Designing a minibinder against dynein light chain

The target is dynein light chain from Suessiales, possibly a single domain of it: MATERKVQIKNADMNDVLQVEVVELAKTAMDRFNTEKDIANFIKKELDRSHTPFWHCIVGRNFGSYVTHETKHFVYFYIDELAVLAFKAG

The starting design is a 90-residue minibinder: SDGEFEEVDAEDLNLPEAILNILRGREVYARIDRDEDGSVELTIQYEDDNGNIEDIIFAFNKDGELVGLAGFPEDFDFEGIDFSLKEVLQ

This is the structural model for those sequences.
């Protein structure tokens, strides 16, 4: 109810199952870590482990971005006021 | 491993002119974070005209190729932006 995080997908090239997984990883990271860097590192490491390297993850506030990514392996979303950018590029 | 911010002269970073125009005339700090998989994140920190601290982030893959840019103004034109970690740190 009042404790749920608001998720807004801003841009994606990613299948729906993986998108949900990345969002859930981000929620888990935000519950466990207090800095944007630690949150991003957790998400990146977990994606490398479960979906093969090489993932990149950036967490911050509203900002312009551009990435070169593997097809179907890019998502940019907000959880509350925090922007999360996750993509695979090796 | 995580680096620490160090003050730099933006002109010494060999960045494209469009990016240097954001940084000129400001105190600029840089931090390099290296991951175990060989990827590198370069963070450039500056204070904008409103007094907000902003981070511009460059993600490089294990081969030193630029794969991501984040933290830019939302209307920033990324067309033609492509450089390697080696070129920036020369």

The site includes a target strand running from G64 to T68, which pairs with the binder's fourth strand. Nearby lie the target's H56, I58, F63 and F87, and a helix bearing K37, K44 and K45. Structures and binding outcomes here are computed, not measured. Every replacement is in the binder, and each trial starts from, and is compared with, the best design so far.

Trial 1. Problem: Binder L69 pairs its backbone with target Y66, A70 rests on target I58 and F63, and F78 covers target G64 to Y66. What do L69→R, A70→F and F78→Y do together?

Solution: Predicted affinity falls sharply, and no reliable complex emerges. Added bulk may crowd the paired strands, but no single replacement can be blamed.

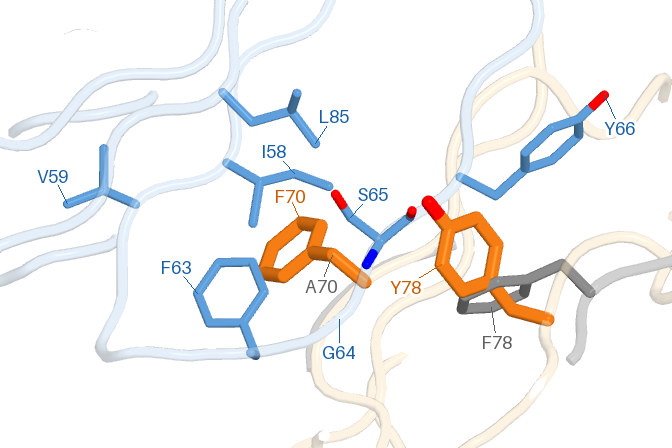
A70→F and F78→Y, overlaid on the earlier pose near target I58, F63 and Y66, with old side chains gray, new ones orange and target residues blue. In every panel, a dashed line is a polar contact in that particular model; only those that persist from model to model count as bonds in the text.

Trial 2. Problem: Binder A70 touches target I58 and F63, P73 grazes target G64, and F78 lies over target G64 to Y66. How does A70→F fare with P73→N and F78→L?

Solution: Predicted affinity falls. F70 reaches target I58, G60, Y76, A83 and L85, L78 shifts to target V67, and N73 brushes target F63. Binder D55 gains a hydrogen bond to target N62, while binder F72 stops packing on target G64. The new contacts apparently do not repay the rearrangement.

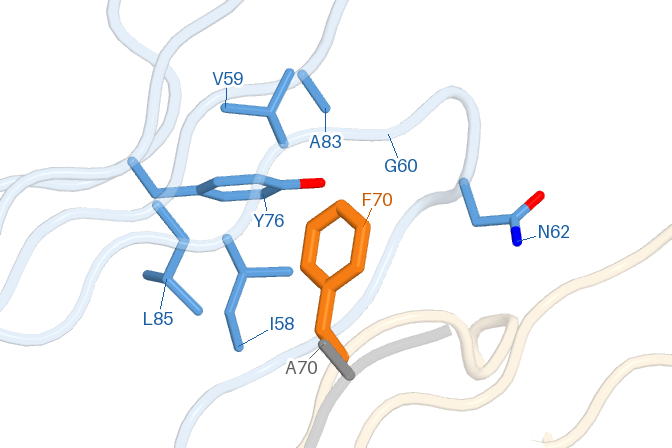
A70→F among target I58, G60, Y76, A83 and L85.

Trial 3. Problem: Binder D2 lightly touches target K37, and D33 forms a salt bridge with it. Binder V67 nestles against target H56, F87 and A89. What follows from D2→K, D33→Y and V67→F?

Solution: The variant scores far below the starting design, with no dependable pose. Removing negative charge near a lysine or overfilling the valine's niche could each be responsible.

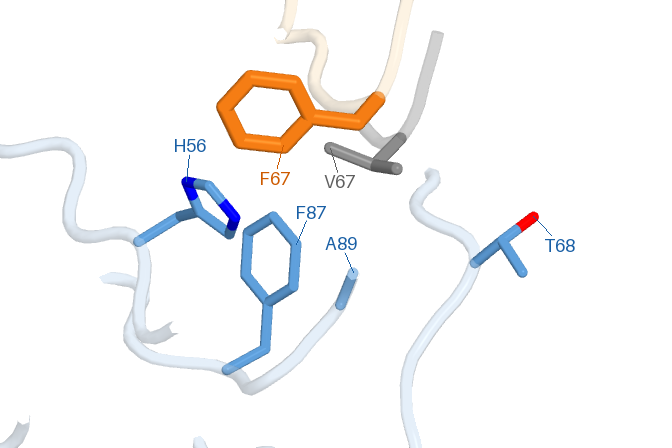
V67→F beside target H56, T68, F87 and A89.

Trial 4. Problem: Binder D35 forms a salt bridge with target K45, G68 skims target Y66, V67 and F87, and F72 hydrogen-bonds to and packs against target G64. What about D35→G, G68→L and F72→I?

Solution: Predicted affinity drops steeply, and the binder cannot be placed with confidence. The salt bridge is necessarily forfeited, and leucine may not fit where glycine sat, but these effects cannot be separated.

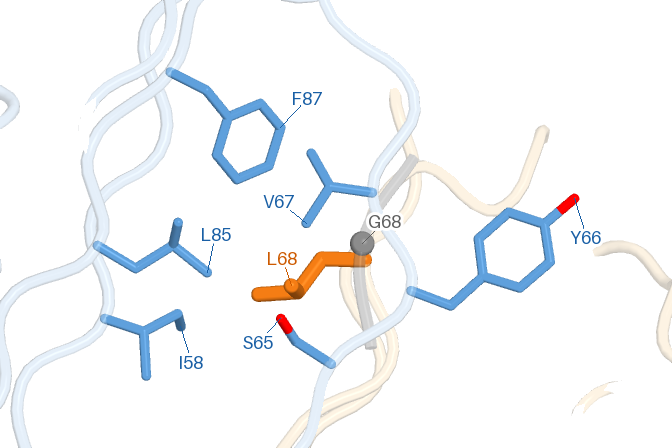
G68→L near target Y66, V67 and F87.

Trial 5. Problem: Binder E36, in a loop, just reaches target K45. What does E36→W change?

Solution: Predicted affinity holds about level, and the replacement is not kept. W36 hydrogen-bonds to target D48 and lies against it and P53. Binder A70 picks up target S65, while binder F72 loses its packing on target G64. Extra contact at the rim seems to add little.

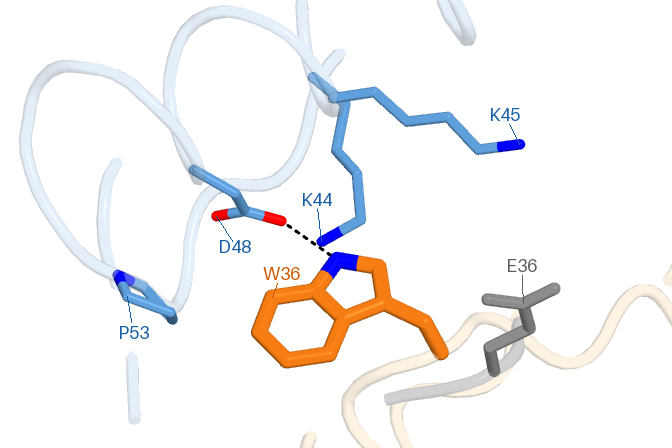
E36→W beside target K45, D48 and P53.

Trial 6. Problem: Binder K62 leans on target F54, L69 pairs with the backbone of target Y66, and S84 has no lasting target contact. What do K62→R, L69→R and S84→T bring?

Solution: Predicted affinity rises, and all three are carried forward in the best design so far. R62 stays on target F54, and T84 remains clear of the target. R69 keeps the backbone pairing, packs against target Y66 and adds a hydrogen bond to its backbone. Binder E79 replaces F78 against that tyrosine, and binder F72 lets go of target G64. Arginine's long stem and polar tip plausibly suit Y66, but the credit is shared, and L69→R did not rescue trial 1.

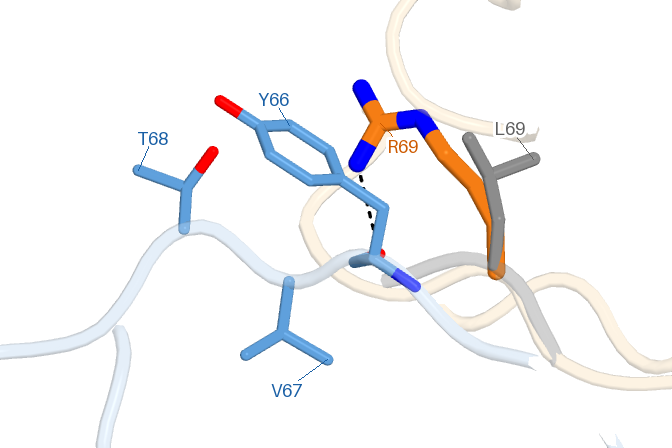
L69→R beside target Y66, V67 and T68.

Trial 7. Problem: Binder F60, in the third strand, makes only glancing contact with target H56. What is the effect of F60→Y?

Solution: The variant scores below the best design so far. Y60 touches target H56 just as lightly, but binder R69 loses its extra hydrogen bond to target Y66. The added hydroxyl may disturb the binder's own packing.

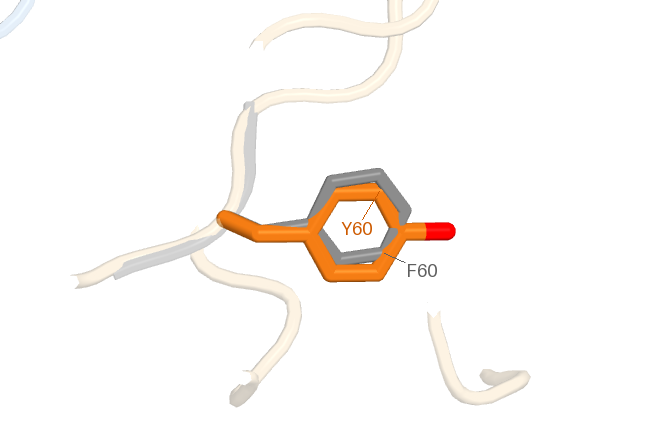
F60→Y, with no target residue near enough to draw.

Trial 8. Problem: Binder R62 rests on target F54, E74 on target N62 and F63, and E79 on target Y66. How do R62→H, E74→A and E79→Q fare?

Solution: Predicted affinity falls a long way, leaving no trustworthy pose. Three loop positions change at once, so the cause is unresolved.

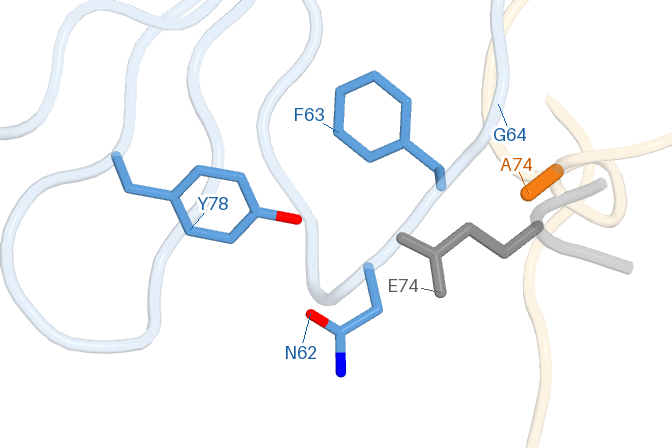
E74→A, overlaid on the earlier pose near target N62, F63 and G64.

Trial 9. Problem: Binder E41, in the second strand, now sits in loose contact with target K37, C57 and I58. What happens with E41→W?

Solution: A large fall in predicted affinity follows, without a credible complex. Tryptophan is probably too bulky here, and it removes a negative charge near target K37, which the glutamate bridged in the starting design.

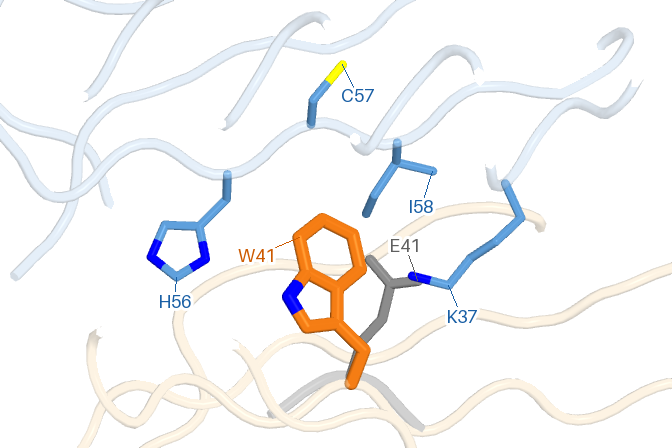
E41→W, overlaid on the earlier pose near target K37, C57 and I58.

Trial 10. Problem: Binder E79 lies against target Y66. Where does E79→M lead?

Solution: The variant scores far below the best design so far, and its placement is uncertain. Methionine can pack on an aromatic ring, so the contact alone does not explain this. The charge may matter, since trial 8 also removed it.

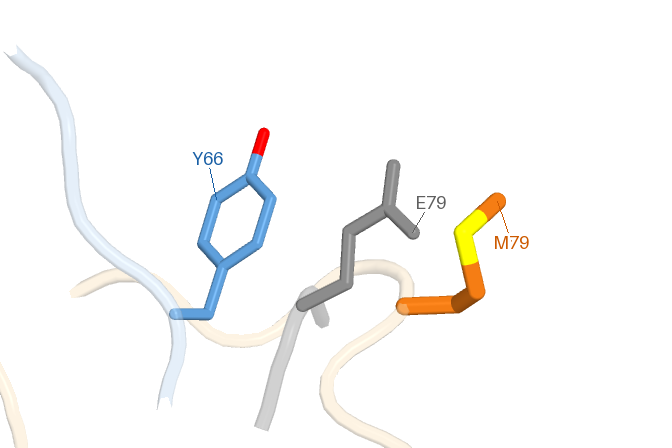
E79→M, overlaid on the earlier pose beside target Y66.

Trial 11. Problem: Binder D35 touches target K44 and bridges to K45, V67 sits against target H56, F87 and A89, and G68 grazes target Y66, V67 and F87. What comes of D35→L, V67→K and G68→P?

Solution: Predicted affinity plunges, and no convincing pose is found. Each is suspect: leucine cannot form a salt bridge, lysine brings charge into a largely nonpolar niche, and proline tends to disrupt strands.

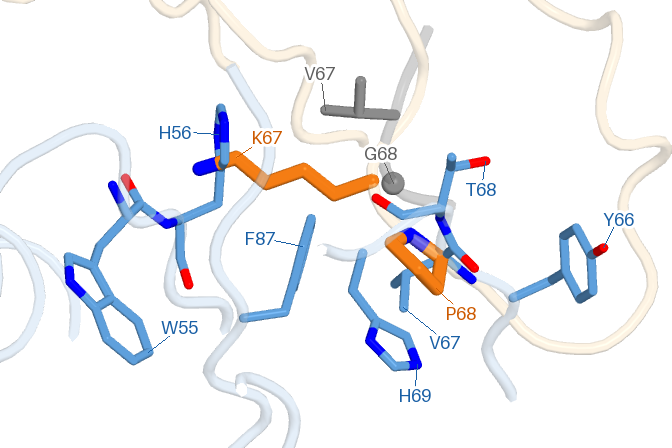
V67→K and G68→P, overlaid on the earlier pose near target H56, Y66, T68 and F87.

Trial 12. Problem: Binder G71 makes a backbone hydrogen bond with target G64. What does G71→I do?

Solution: Predicted affinity falls, although the bond survives. Binder E54 gains a salt bridge to target R61, and binder F78 takes over from E79 on target Y66. These contacts do not explain the loss; a branched side chain may strain this end of the strand.

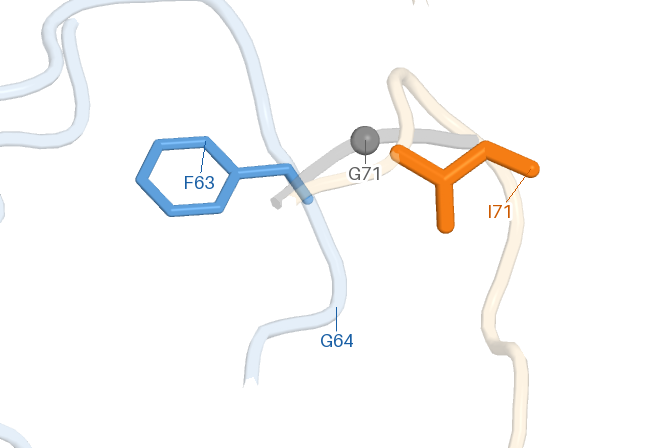
G71→I beside target F63 and G64.

Trial 13. Problem: Binder E74, in the loop after the fourth strand, presses on target N62 and F63. How does E74→P turn out?

Solution: The variant scores above its parent and becomes the best design so far. P74 only brushes target N62, F63 and G64, but binder F72 regains its backbone hydrogen bond with target G64. Proline may hold the loop in a shape that favors strand pairing. Binder F78 also displaces E79 from target Y66, so that glutamate's contact appears dispensable.

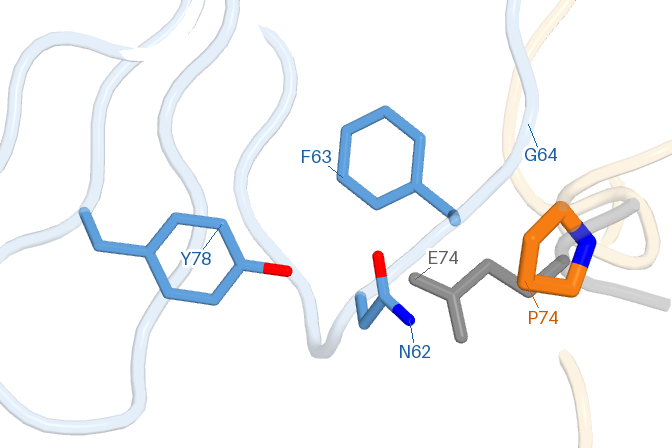
E74→P beside target N62, F63 and G64.

Trial 14. Problem: Binder I57, in the third strand, packs against target I58. What results from I57→Y?

Solution: Predicted affinity falls heavily, and the complex can no longer be modelled reliably. The two isoleucines probably make a snug nonpolar fit with no room for a longer ring and its hydroxyl.

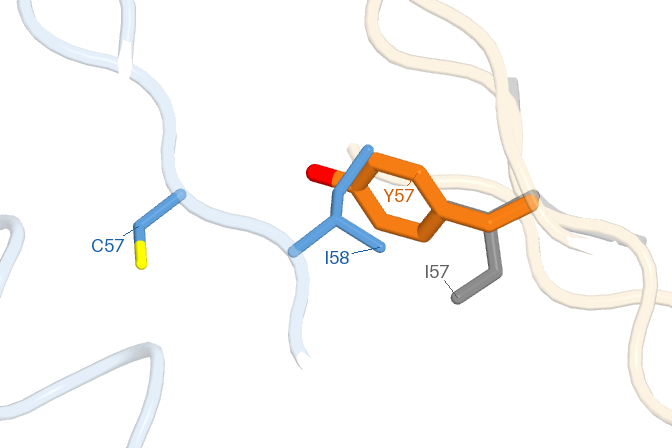
I57→Y, overlaid on the earlier pose near target C57 and I58.

Trial 15. Problem: Binder N52 has no persistent target contact, N61 touches target G90 and hydrogen-bonds to its backbone, and R69 engages target Y66. What do N52→E, N61→T and R69→L do?

Solution: Predicted affinity falls. E52 stays clear of the target, and T61 loses the bond to target G90. L69 still pairs and packs with target Y66 but lacks arginine's extra hydrogen bond. Binder D2 and R62 also lose their holds on target K37 and F54, respectively. The missing polar contacts likely contribute, though none is tested alone.

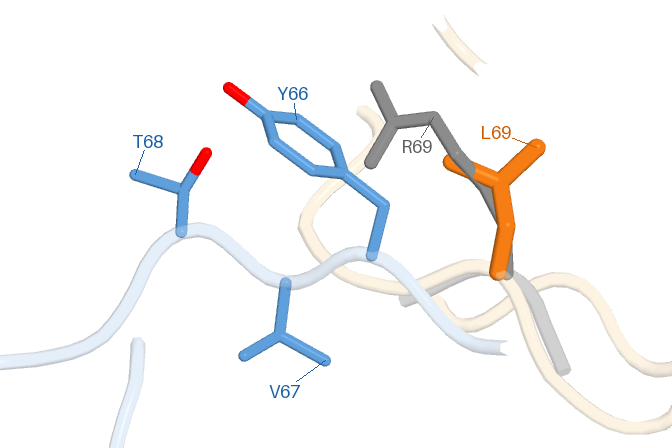
R69→L beside target Y66, V67 and T68.

Trial 16. Problem: Binder D35 forms a salt bridge with target K45. How does D35→F compare?

Solution: It scores far below the best design so far, with no settled pose. This replacement stands alone, and glycine and leucine here also accompanied large predicted losses. The shared feature is removal of the acid, which suggests that the lysine-rich target helix needs a negative partner.

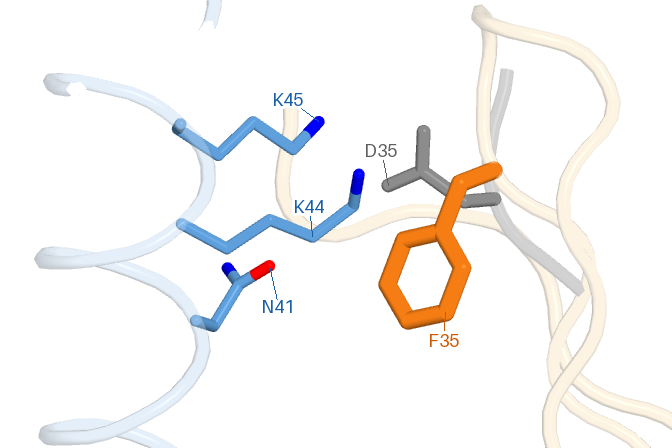
D35→F, overlaid on the earlier pose near target N41, K44 and K45.

Trial 17. Problem: Binder S39, in the second strand, lightly contacts target K44 and H56. What follows from S39→A?

Solution: Predicted affinity falls. A39 grazes only target H56, and binder D35 switches its salt bridge from target K45 to K44. Binder R31 is no longer close to the like-charged target K37, yet that does not compensate. The serine hydroxyl may help position the neighboring acidic loop.

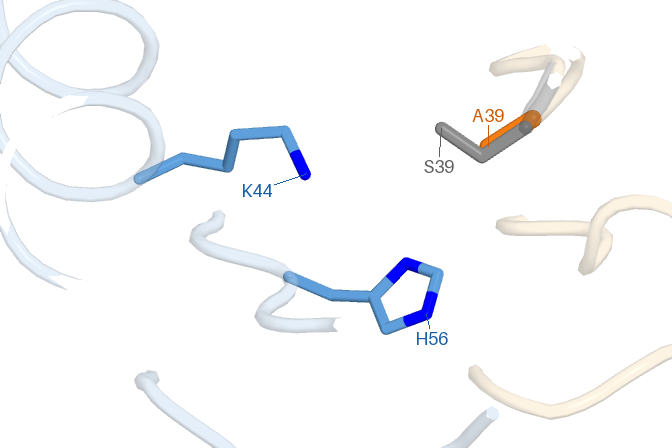
S39→A near target K44 and H56.

Trial 18. Problem: Binder F5, in a loop, makes no regular contact with the target. What does F5→W do?

Solution: Predicted affinity is essentially unchanged, and the replacement is not kept. W5 also stays off the target, while the salt bridge to target K37 passes from binder D2 to E41, apparently an even trade.

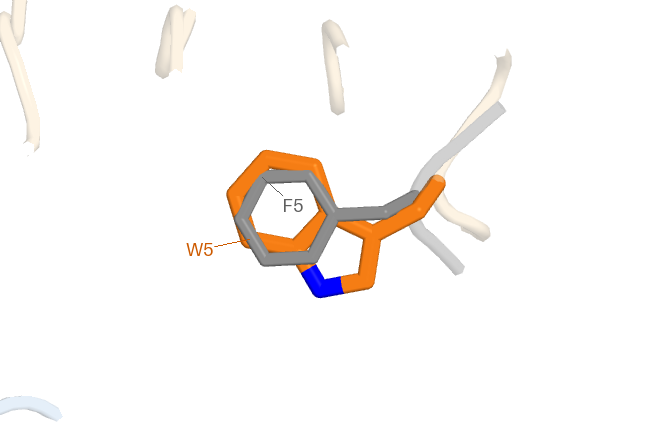
F5→W, with no target residue within drawing range.

The overall best comes from trial 13 and carries K62→R, L69→R, S84→T and E74→P. Its modelled interface is confident, and its predicted affinity is far above that of the starting design.

Its sequence is: SDGEFEEVDAEDLNLPEAILNILRGREVYARIDRDEDGSVELTIQYEDDNGNIEDIIFAFNRDGELVGRAGFPPDFDFEGIDFTLKEVLQ

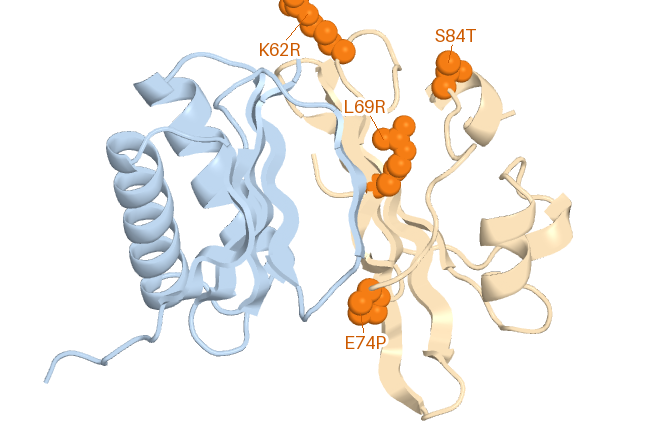
The whole final complex, with the target pale blue, the binder pale orange and side chains that differ from the start as orange spheres.

The predictions favor a binder whose strand, from V67 to F72, pairs with the backbone of target G64, Y66 and T68. Its side chains are best kept modest: valine at 67 against target H56, F87 and A89, alanine at 70 against target I58 and F63, and glycine at 68 and 71. Of these, only position 71 was tested alone. Binder I57 supplies a compact nonpolar partner for target I58, F78 covers target G64 to Y66, and proline at 74 appears to steady the adjoining loop.

Around this core, the predictions favor acids facing the target's lysines: binder D35 most clearly, with D2, D33 and D37 also forming salt bridges, and E54 meeting target R61. Binder R69 on target Y66, R62 on target F54 and N61 on target G90 belong to the favored arrangement, though their separate contributions are unknown. Binder S39, F60 and E79 are worth retaining despite their slight or changeable contacts. The predictions argue against large aromatics at binder positions 35, 41 and 57, and against enlarging a side chain merely to touch more of the target.